An exposed β-strand beside a helix rich in charged residues posed a mixed chemical problem: a binder had to satisfy backbone hydrogen bonds, cover nonpolar side chains and accommodate the charges around them. The site belonged to a DUF7718 domain-containing protein from unclassified Candidatus Micrarchaeota, and the binder was a 119-residue nanobody. All structures and binding changes were computed, not measured at the bench.

Target sequence: MEKKKGKIVVSDGAIIHWEKEFAGRPPKMVGFSVSLVASGLKGGPCVWRADTSHGFAHEHQEWNGLRIPLRGKDYNKLYENCLEKISENHRRYMELFKEKRQEK

Starting nanobody: EVQLVESGGGLVQPGRSLTLSCAASGFTLGQNRMGWYRQAPGKQRELVAAILFRRTTYADSVKGRFTISRDNAKNSIYLQMNSLRPEDTALYYCARSNTLSRLGKMDVWGQGTQVTVSS

Co-folded model of the target and the binder:
Amino acid sequence: MEKKKGKIVVSDGAIIHWEKEFAGRPPKMVGFSVSLVASGLKGGPCVWRADTSHGFAHEHQEWNGLRIPLRGKDYNKLYENCLEKISENHRRYMELFKEKRQEK
Amino acid sequence: EVQLVESGGGLVQPGRSLTLSCAASGFTLGQNRMGWYRQAPGKQRELVAAILFRRTTYADSVKGRFTISRDNAKNSIYLQMNSLRPEDTALYYCARSNTLSRLGKMDVWGQGTQVTVSS
């Protein structure tokens, strides 16, 4: 069982915190976590994340509170899809988060 | 300690093919936006192809002839160059960005591998 973690800068004001867990021989990814953090403020909020904390992959849209299952069994592919989704959508996700906070 | 090392360049006749390789060390390739650039004498360095996971982009001048690919197990990217033309003659560089944004700068460069297309 091996765990790895790190950060990826997406753009000014947007950082990904990721974790991966591997098990078996050969090693296979058995868990991951990906969080998009708006870092324009110190300790900025997580606006979107995906993780496998309950035995399956799911996404959290922090602007509406929805939890959405992610289809597929290949965690490497799902992890990569999450990073691609963030790379394409991070500005929109941050705007949705800001807009919902202003409505309340 | 972070390095990119290109290989596979050489002298080839027009219409032939070459495969360039770029081996990464000091970091795990699979989470970075990577690219191939080229620079002909007296010209500015230009993007040839880029890859982030499965997404690829190409310069118009090489689209349909060149293919970028990634092999995470070998911590390497490749550039398959088909139907080579004299105007493809250049020093080819592998590069890495430390950001996922397409507007982010490349922060690590290899030393380059020469491709010369000539009769």
């Amino acid at each position: 069982m091996e765990k790895k973690k790190g950060k990826i800068v997406v753009s000014d004001g947007a950082i990904i915190h990721w974790e991966k867990e591997f098990a078996g021989r050969p090693p296979k990814m058995v868990g991951f976590s990906v969080s998009l953090v708006a870092s324009g403020l110190k300790g900025g909020p997580c606006v979107w994340r995906a993780d496998t904390s309950h035995g399956f992959a799911h996404e959290h849209q922090e602007w509406n509170g929805l939890r959405i299952p992610l289809r597929g069994k290949d965690y490497n592919k799902l992890y990569e899809n999450c990073l691609e989704k963030i790379s394409e959508n991070h500005r929109r996700y941050m705007e949705l988060f800001k807009e919902k906070r202003q409505e309340k | 300690e972070v390095q990119l090392v290109e290989s596979g360049g050489g002298l080839v006749q027009p219409g032939r093919s070459l495969t360039l390789s770029c081996a990464a060390s000091g970091f795990t390739l699979g989470q970075n936006r990577m690219g191939w650039y080229r620079q002909a004498p007296g010209k500015q360095r230009e993007l040839v192809a880029a890859i982030l996971f499965r997404r690829t982009t190409y310069a118009d001048s090489v689209k349909g002839r060149f293919t970028i690919s990634r092999d995470n197990a070998k911590n390497s990217i490749y550039l398959q160059m088909n139907s080579l033309r004299p105007e493809d003659t250049a020093l080819y560089y592998c590069a890495r960005s430390n950001t996922l944004s397409r507007l982010g700068k490349m922060d690590v460069w290899g030393q380059g591998t020469q491709v010369t297309v000539s009769s």

Numbering ran sequentially along each chain, not by an antibody scheme. In the starting model, Gln31 of CDR1 lay against target Ile8 and Tyr79 and hydrogen-bonded to the latter. CDR2 met the helix, with Phe53 against target Glu80 and Leu83, and Arg54 touching Lys77, pairing with Glu80 and hydrogen-bonding to Asn81. CDR3 followed the strand, where Leu100 and Ser101 made main-chain hydrogen bonds with target Val9 and Val10, respectively. Each mutant was compared with the parent sequence, meaning the best design up to that point.

With F53M in place, the nanobody was predicted to bind more loosely. The CDR2 phenylalanine had rested on target Glu80 and Leu83, whereas the methionine mutant could not be placed with confidence. Methionine is nonpolar too, so the flat, rigid shape of the ring may have mattered against the helix.

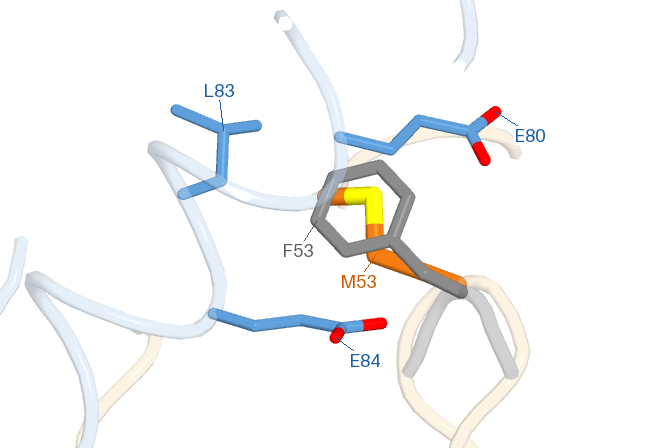
F53M near target Glu80, Leu83 and Glu84, with the old side chain in gray, the new one in orange and target residues in blue. These views use one predicted model apiece and draw its polar contacts as dashes; the text goes by what most predictions agree on, which may be fewer bonds.

For T99I, predicted affinity was lower than that of the parent sequence. Thr99 in CDR3 had touched target Val9, and no reliable binding geometry emerged with isoleucine. Both residues are β-branched, which suggested that the lost hydroxyl or added nonpolar bulk was unwelcome.

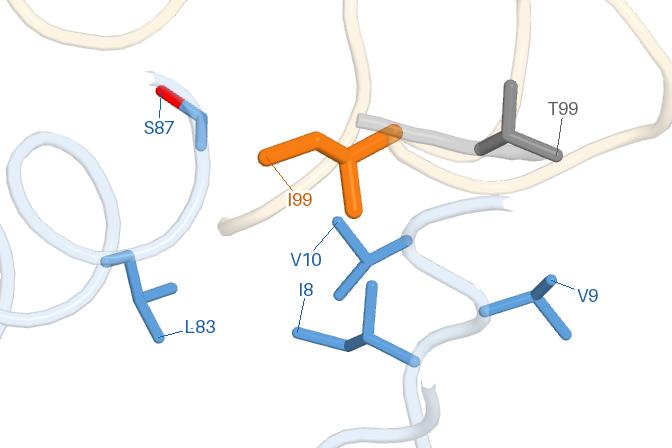
T99I laid onto the parent's pose, beside target Ile8, Val9 and Val10.

The Q31D+S101M mutant looked like a worse binder in the model. It replaced the glutamine that hydrogen-bonded to target Tyr79 with a shorter, charged residue, and enlarged the serine whose backbone paired with target Val10. The resulting complex was uncertain, and the loss could not be assigned to either substitution.

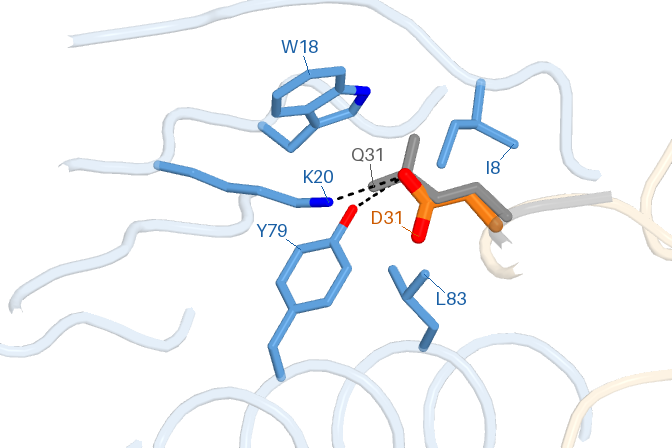
Q31D among target Ile8, Trp18, Lys20, Tyr79 and Leu83.

As a result of Q31F alone, predicted affinity decreased. A ring might seem suited to target Ile8 and Tyr79, but phenylalanine cannot reproduce the glutamine's side-chain hydrogen bond. Either that loss or the extra bulk could have been responsible, as the mutant had no dependable pose to inspect.

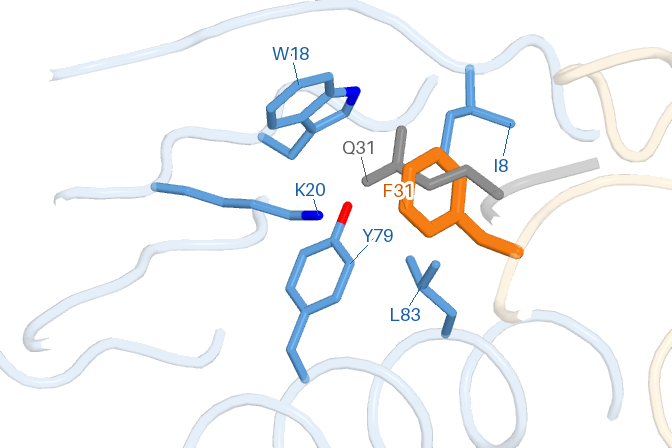
Q31F with target Ile8, Trp18, Lys20, Tyr79 and Leu83.

Q31D+R55Y was predicted to be a setback. Aspartate again replaced the amide facing target Tyr79, while tyrosine removed a CDR2 positive charge that had only grazed target Glu84. Both changes made the nanobody more negative near an acidic helix, a plausible penalty, although the new contacts were unresolved.

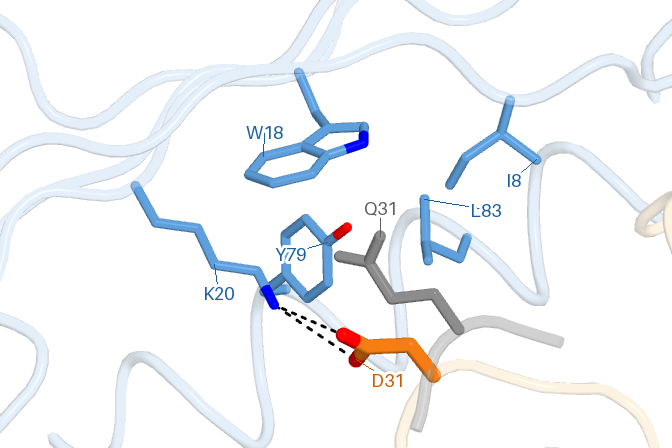
The Q31D substitution of this pair, near target Ile8, Lys20 and Tyr79.

Next came Q31L+N98K, and the prediction was reduced binding. Leucine offered roughly the size of glutamine without its hydrogen bond to target Tyr79, and lysine replaced a CDR3 asparagine that had scarcely reached target Val9. The model settled on no clear arrangement, and the two effects could not be separated.

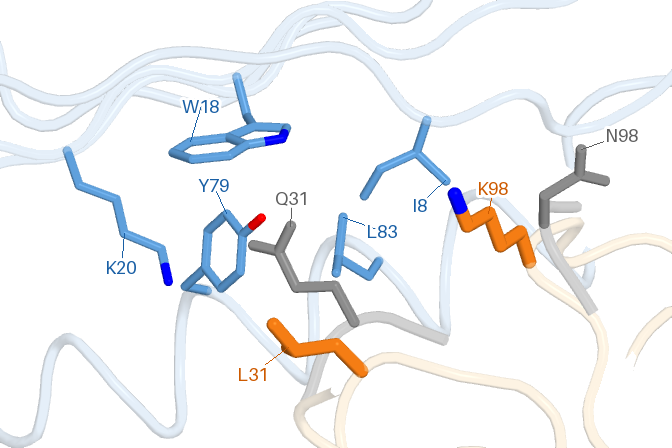
Q31L+N98K, shown with target Ile8, Trp18, Lys20, Tyr79 and Leu83.

Once Q31I was introduced, the nanobody was expected to hold the target more loosely. The glutamine's contacts with target Ile8 and Tyr79 gave way to an uncertain placement. Isoleucine is smaller than phenylalanine, so the two single mutants together pointed toward a need for the polar amide, beyond any problem with a large ring.

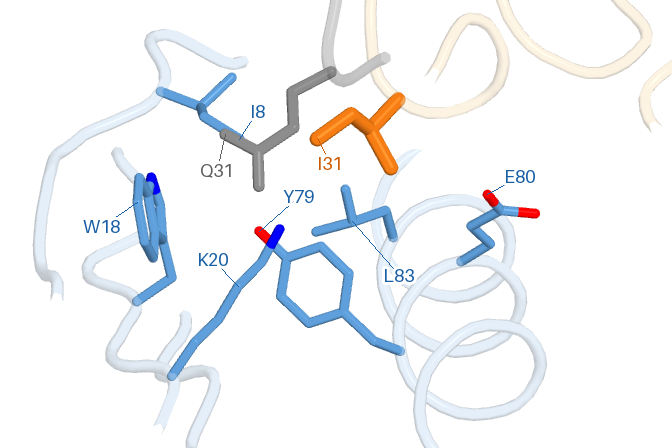
Q31I near target Ile8, Tyr79, Glu80 and Leu83.

For Q31Y+F53H, computed affinity fell below that of the parent sequence. Tyrosine put a bulky ring where glutamine had met target Ile8 and Tyr79, and histidine put a smaller, more polar ring where phenylalanine had covered target Leu83. Either could have spoiled the fit, but no trustworthy structure showed which.

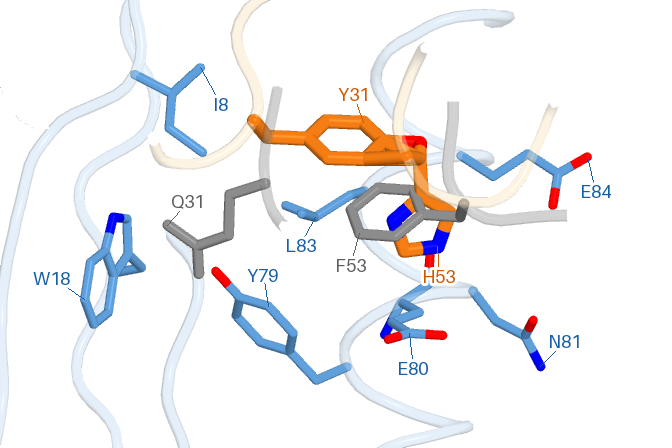
Q31Y+F53H with target Ile8, Tyr79, Glu80, Leu83 and Glu84.

The F53W+L100E mutant was modelled as a poorer binder. Tryptophan enlarged the ring against the helix, and glutamate replaced a leucine that had nestled against target Ile8 and Val10. Burying a carboxylate there would probably be costly, but the pose was unreliable and neither substitution was tested alone. The starting nanobody remained the parent sequence.

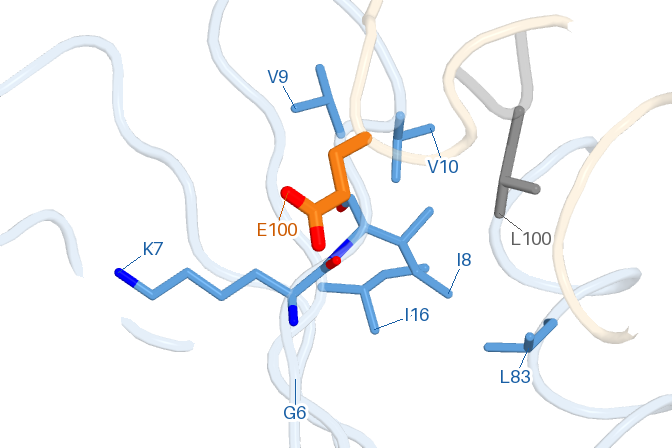
L100E overlaid on the parent's pose, near target Ile8, Val9, Val10 and Ile16.

As a result of R55K+S101D, predicted affinity increased. Where Arg55 had only brushed target Glu84, Lys55 formed a salt bridge with Glu88. Asp101 kept the main-chain bond to target Val10 and added contact with Ser11 and a salt bridge to Arg91. These charge pairs apparently outweighed the contacts lost between binder Arg54 and target Lys77 and between binder Thr99 and target Val9. Both substitutions were carried forward.

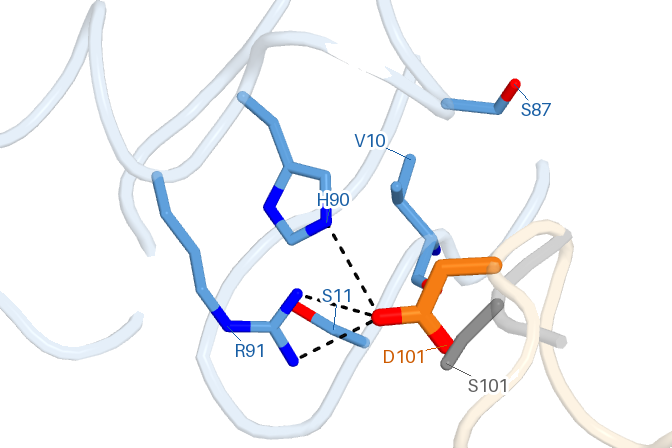
S101D with target Val10, Ser11, His90 and Arg91.

L52D+T99I was, by prediction, a severe setback. Leu52 in CDR2 had made only glancing contact with target Ser87, while Thr99 now lay against target Val10 and Ser11. The mutant had no well-defined pose. Isoleucine had already been unfavorable alone, and aspartate near the acidic helix may have added to the cost.

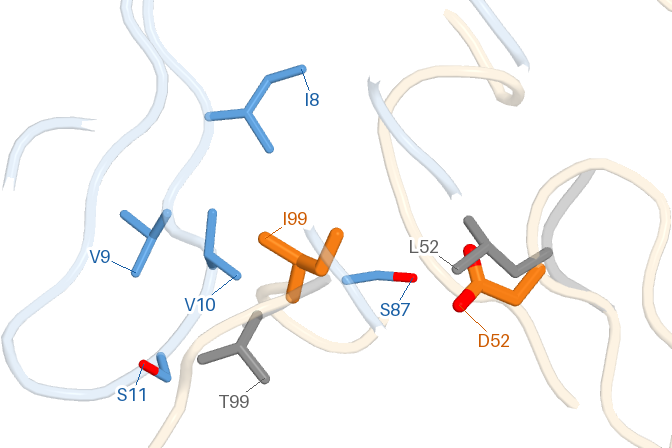
L52D+T99I laid onto the parent's pose, with target Val9, Val10, Ser11 and Ser87.

T99R was examined next, and the prediction was greatly enhanced binding. Threonine had touched target Val10 and Ser11, whereas arginine ran along Val9 and Ser11 and reached Asp12 in the adjoining loop to form a salt bridge. That reach seemed to more than offset the like charge of nearby target Arg91. Elsewhere, binder Gln31 gained packing against target Tyr79 and Leu83, and binder Asp101 against Val10, while Arg54 lost its hydrogen bond to target Asn81. This mutant became the parent sequence.

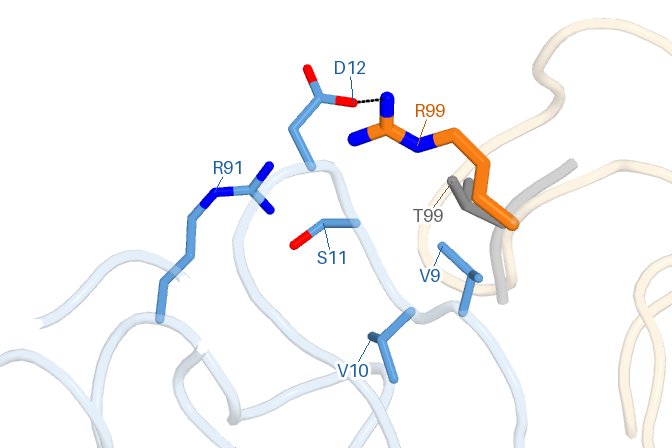
T99R beside target Val9, Ser11, Asp12 and Arg91.

With R99K, the nanobody was predicted to bind less tightly. Lysine preserved the salt bridge to target Asp12 and the contact with Ser11, and it avoided the close approach to Arg91, but it no longer touched Val9. Charge alone therefore seemed insufficient, and arginine's greater length and flat guanidinium group probably fitted the strand better.

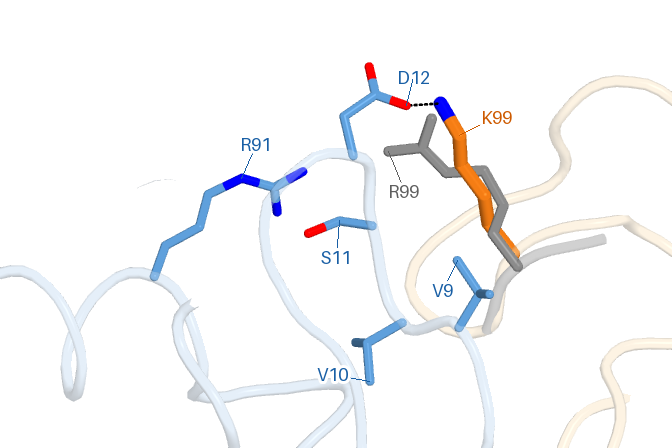
R99K beside target Val9, Ser11, Asp12 and Arg91.

For L52W+R99K, computed affinity was far lower than that of the parent sequence. Lys99 retained only the bridge to target Asp12, and Trp52 found no lasting partner in place of leucine's marginal contact with Ser87. Binder Arg102 also came close to the like-charged target Arg91. Since R99K alone had cost less, the bulky tryptophan may have disturbed the seating of the loops.

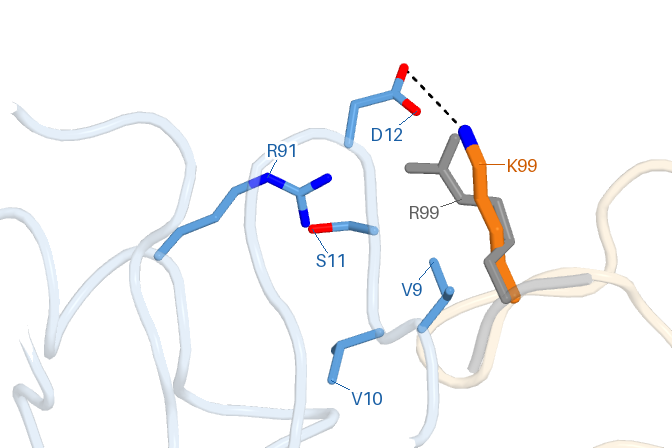
The R99K substitution of this pair, with target Val9, Ser11, Asp12 and Arg91.

The T28E mutant looked like a better binder in the model. Thr28 in CDR1 had made no consistent contact, whereas glutamate formed a salt bridge with target Lys20. The longer, acidic side chain apparently extended the interface from a position with little to lose, and the substitution was kept.

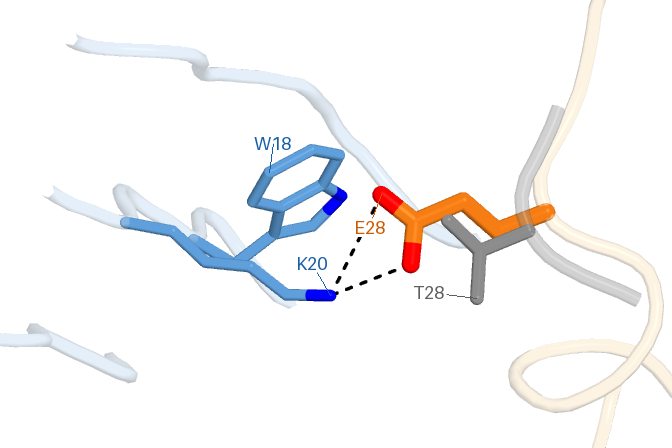
T28E near target Trp18 and Lys20.

As a result of D101S, which restored the starting residue, predicted affinity decreased. Serine kept the main-chain bond and packing with target Val10 and added a hydrogen bond to its backbone, but gave up Ser11, His90 and the salt bridge to Arg91. Binder Arg99 also lost contact with Ser11, although it no longer crowded Arg91. This reversion supported a contribution from Asp101 separate from that of Lys55, and the aspartate stayed.

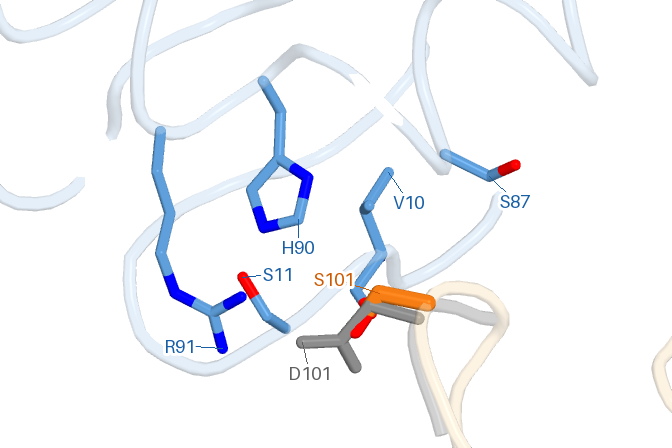
D101S with target Val10, Ser11, His90 and Arg91.

The best design overall carried T28E+R55K+T99R+S101D. It was predicted to bind far better than the starting nanobody, and its interface was modelled with confidence.

Final sequence: EVQLVESGGGLVQPGRSLTLSCAASGFELGQNRMGWYRQAPGKQRELVAAILFRKTTYADSVKGRFTISRDNAKNSIYLQMNSLRPEDTALYYCARSNRLDRLGKMDVWGQGTQVTVSS

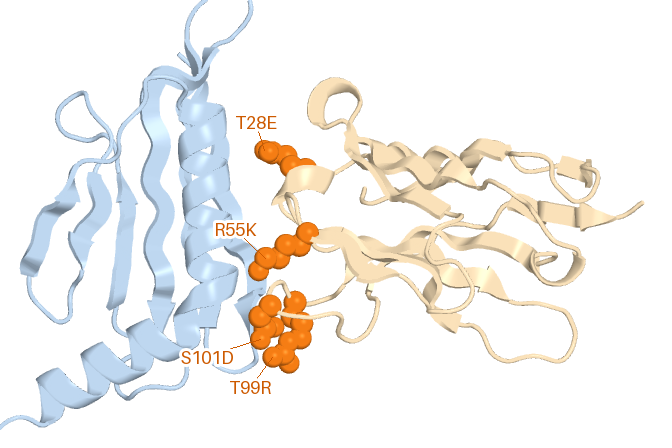
The whole final complex, with the target in pale blue, the nanobody in pale orange and the side chains that differ from the start as orange spheres.

The predictions favored a binder that paired its backbone with the target strand, covered the adjacent nonpolar patch and matched the surrounding charges. At the centre, binder Leu100 and Asp101 supplied main-chain bonds along target Val9 and Val10, with the leucine side chain against Ile8, Val10 and Ser87. Binder Phe53 laid its ring on Glu80, Leu83 and Glu84. Position 31 appeared to need glutamine's combination of packing and polarity, which in the final model included hydrogen bonds to target Lys20 and Tyr79.

Around that centre, the best-supported choices were arginine at binder position 99 for target Asp12, aspartate at 101 for Arg91 and glutamate at 28 for Lys20. Binder Arg54, Lys55 and framework Arg70 ended up paired with target Glu84, Glu88 and Glu80, respectively, although none was tested alone. The predictions disfavored nonpolar replacements at 31, methionine at 53, and isoleucine or even lysine where arginine could serve at 99. Evidence from double mutants only also argued for caution with an acid at 100 and with an acidic or very bulky residue at 52.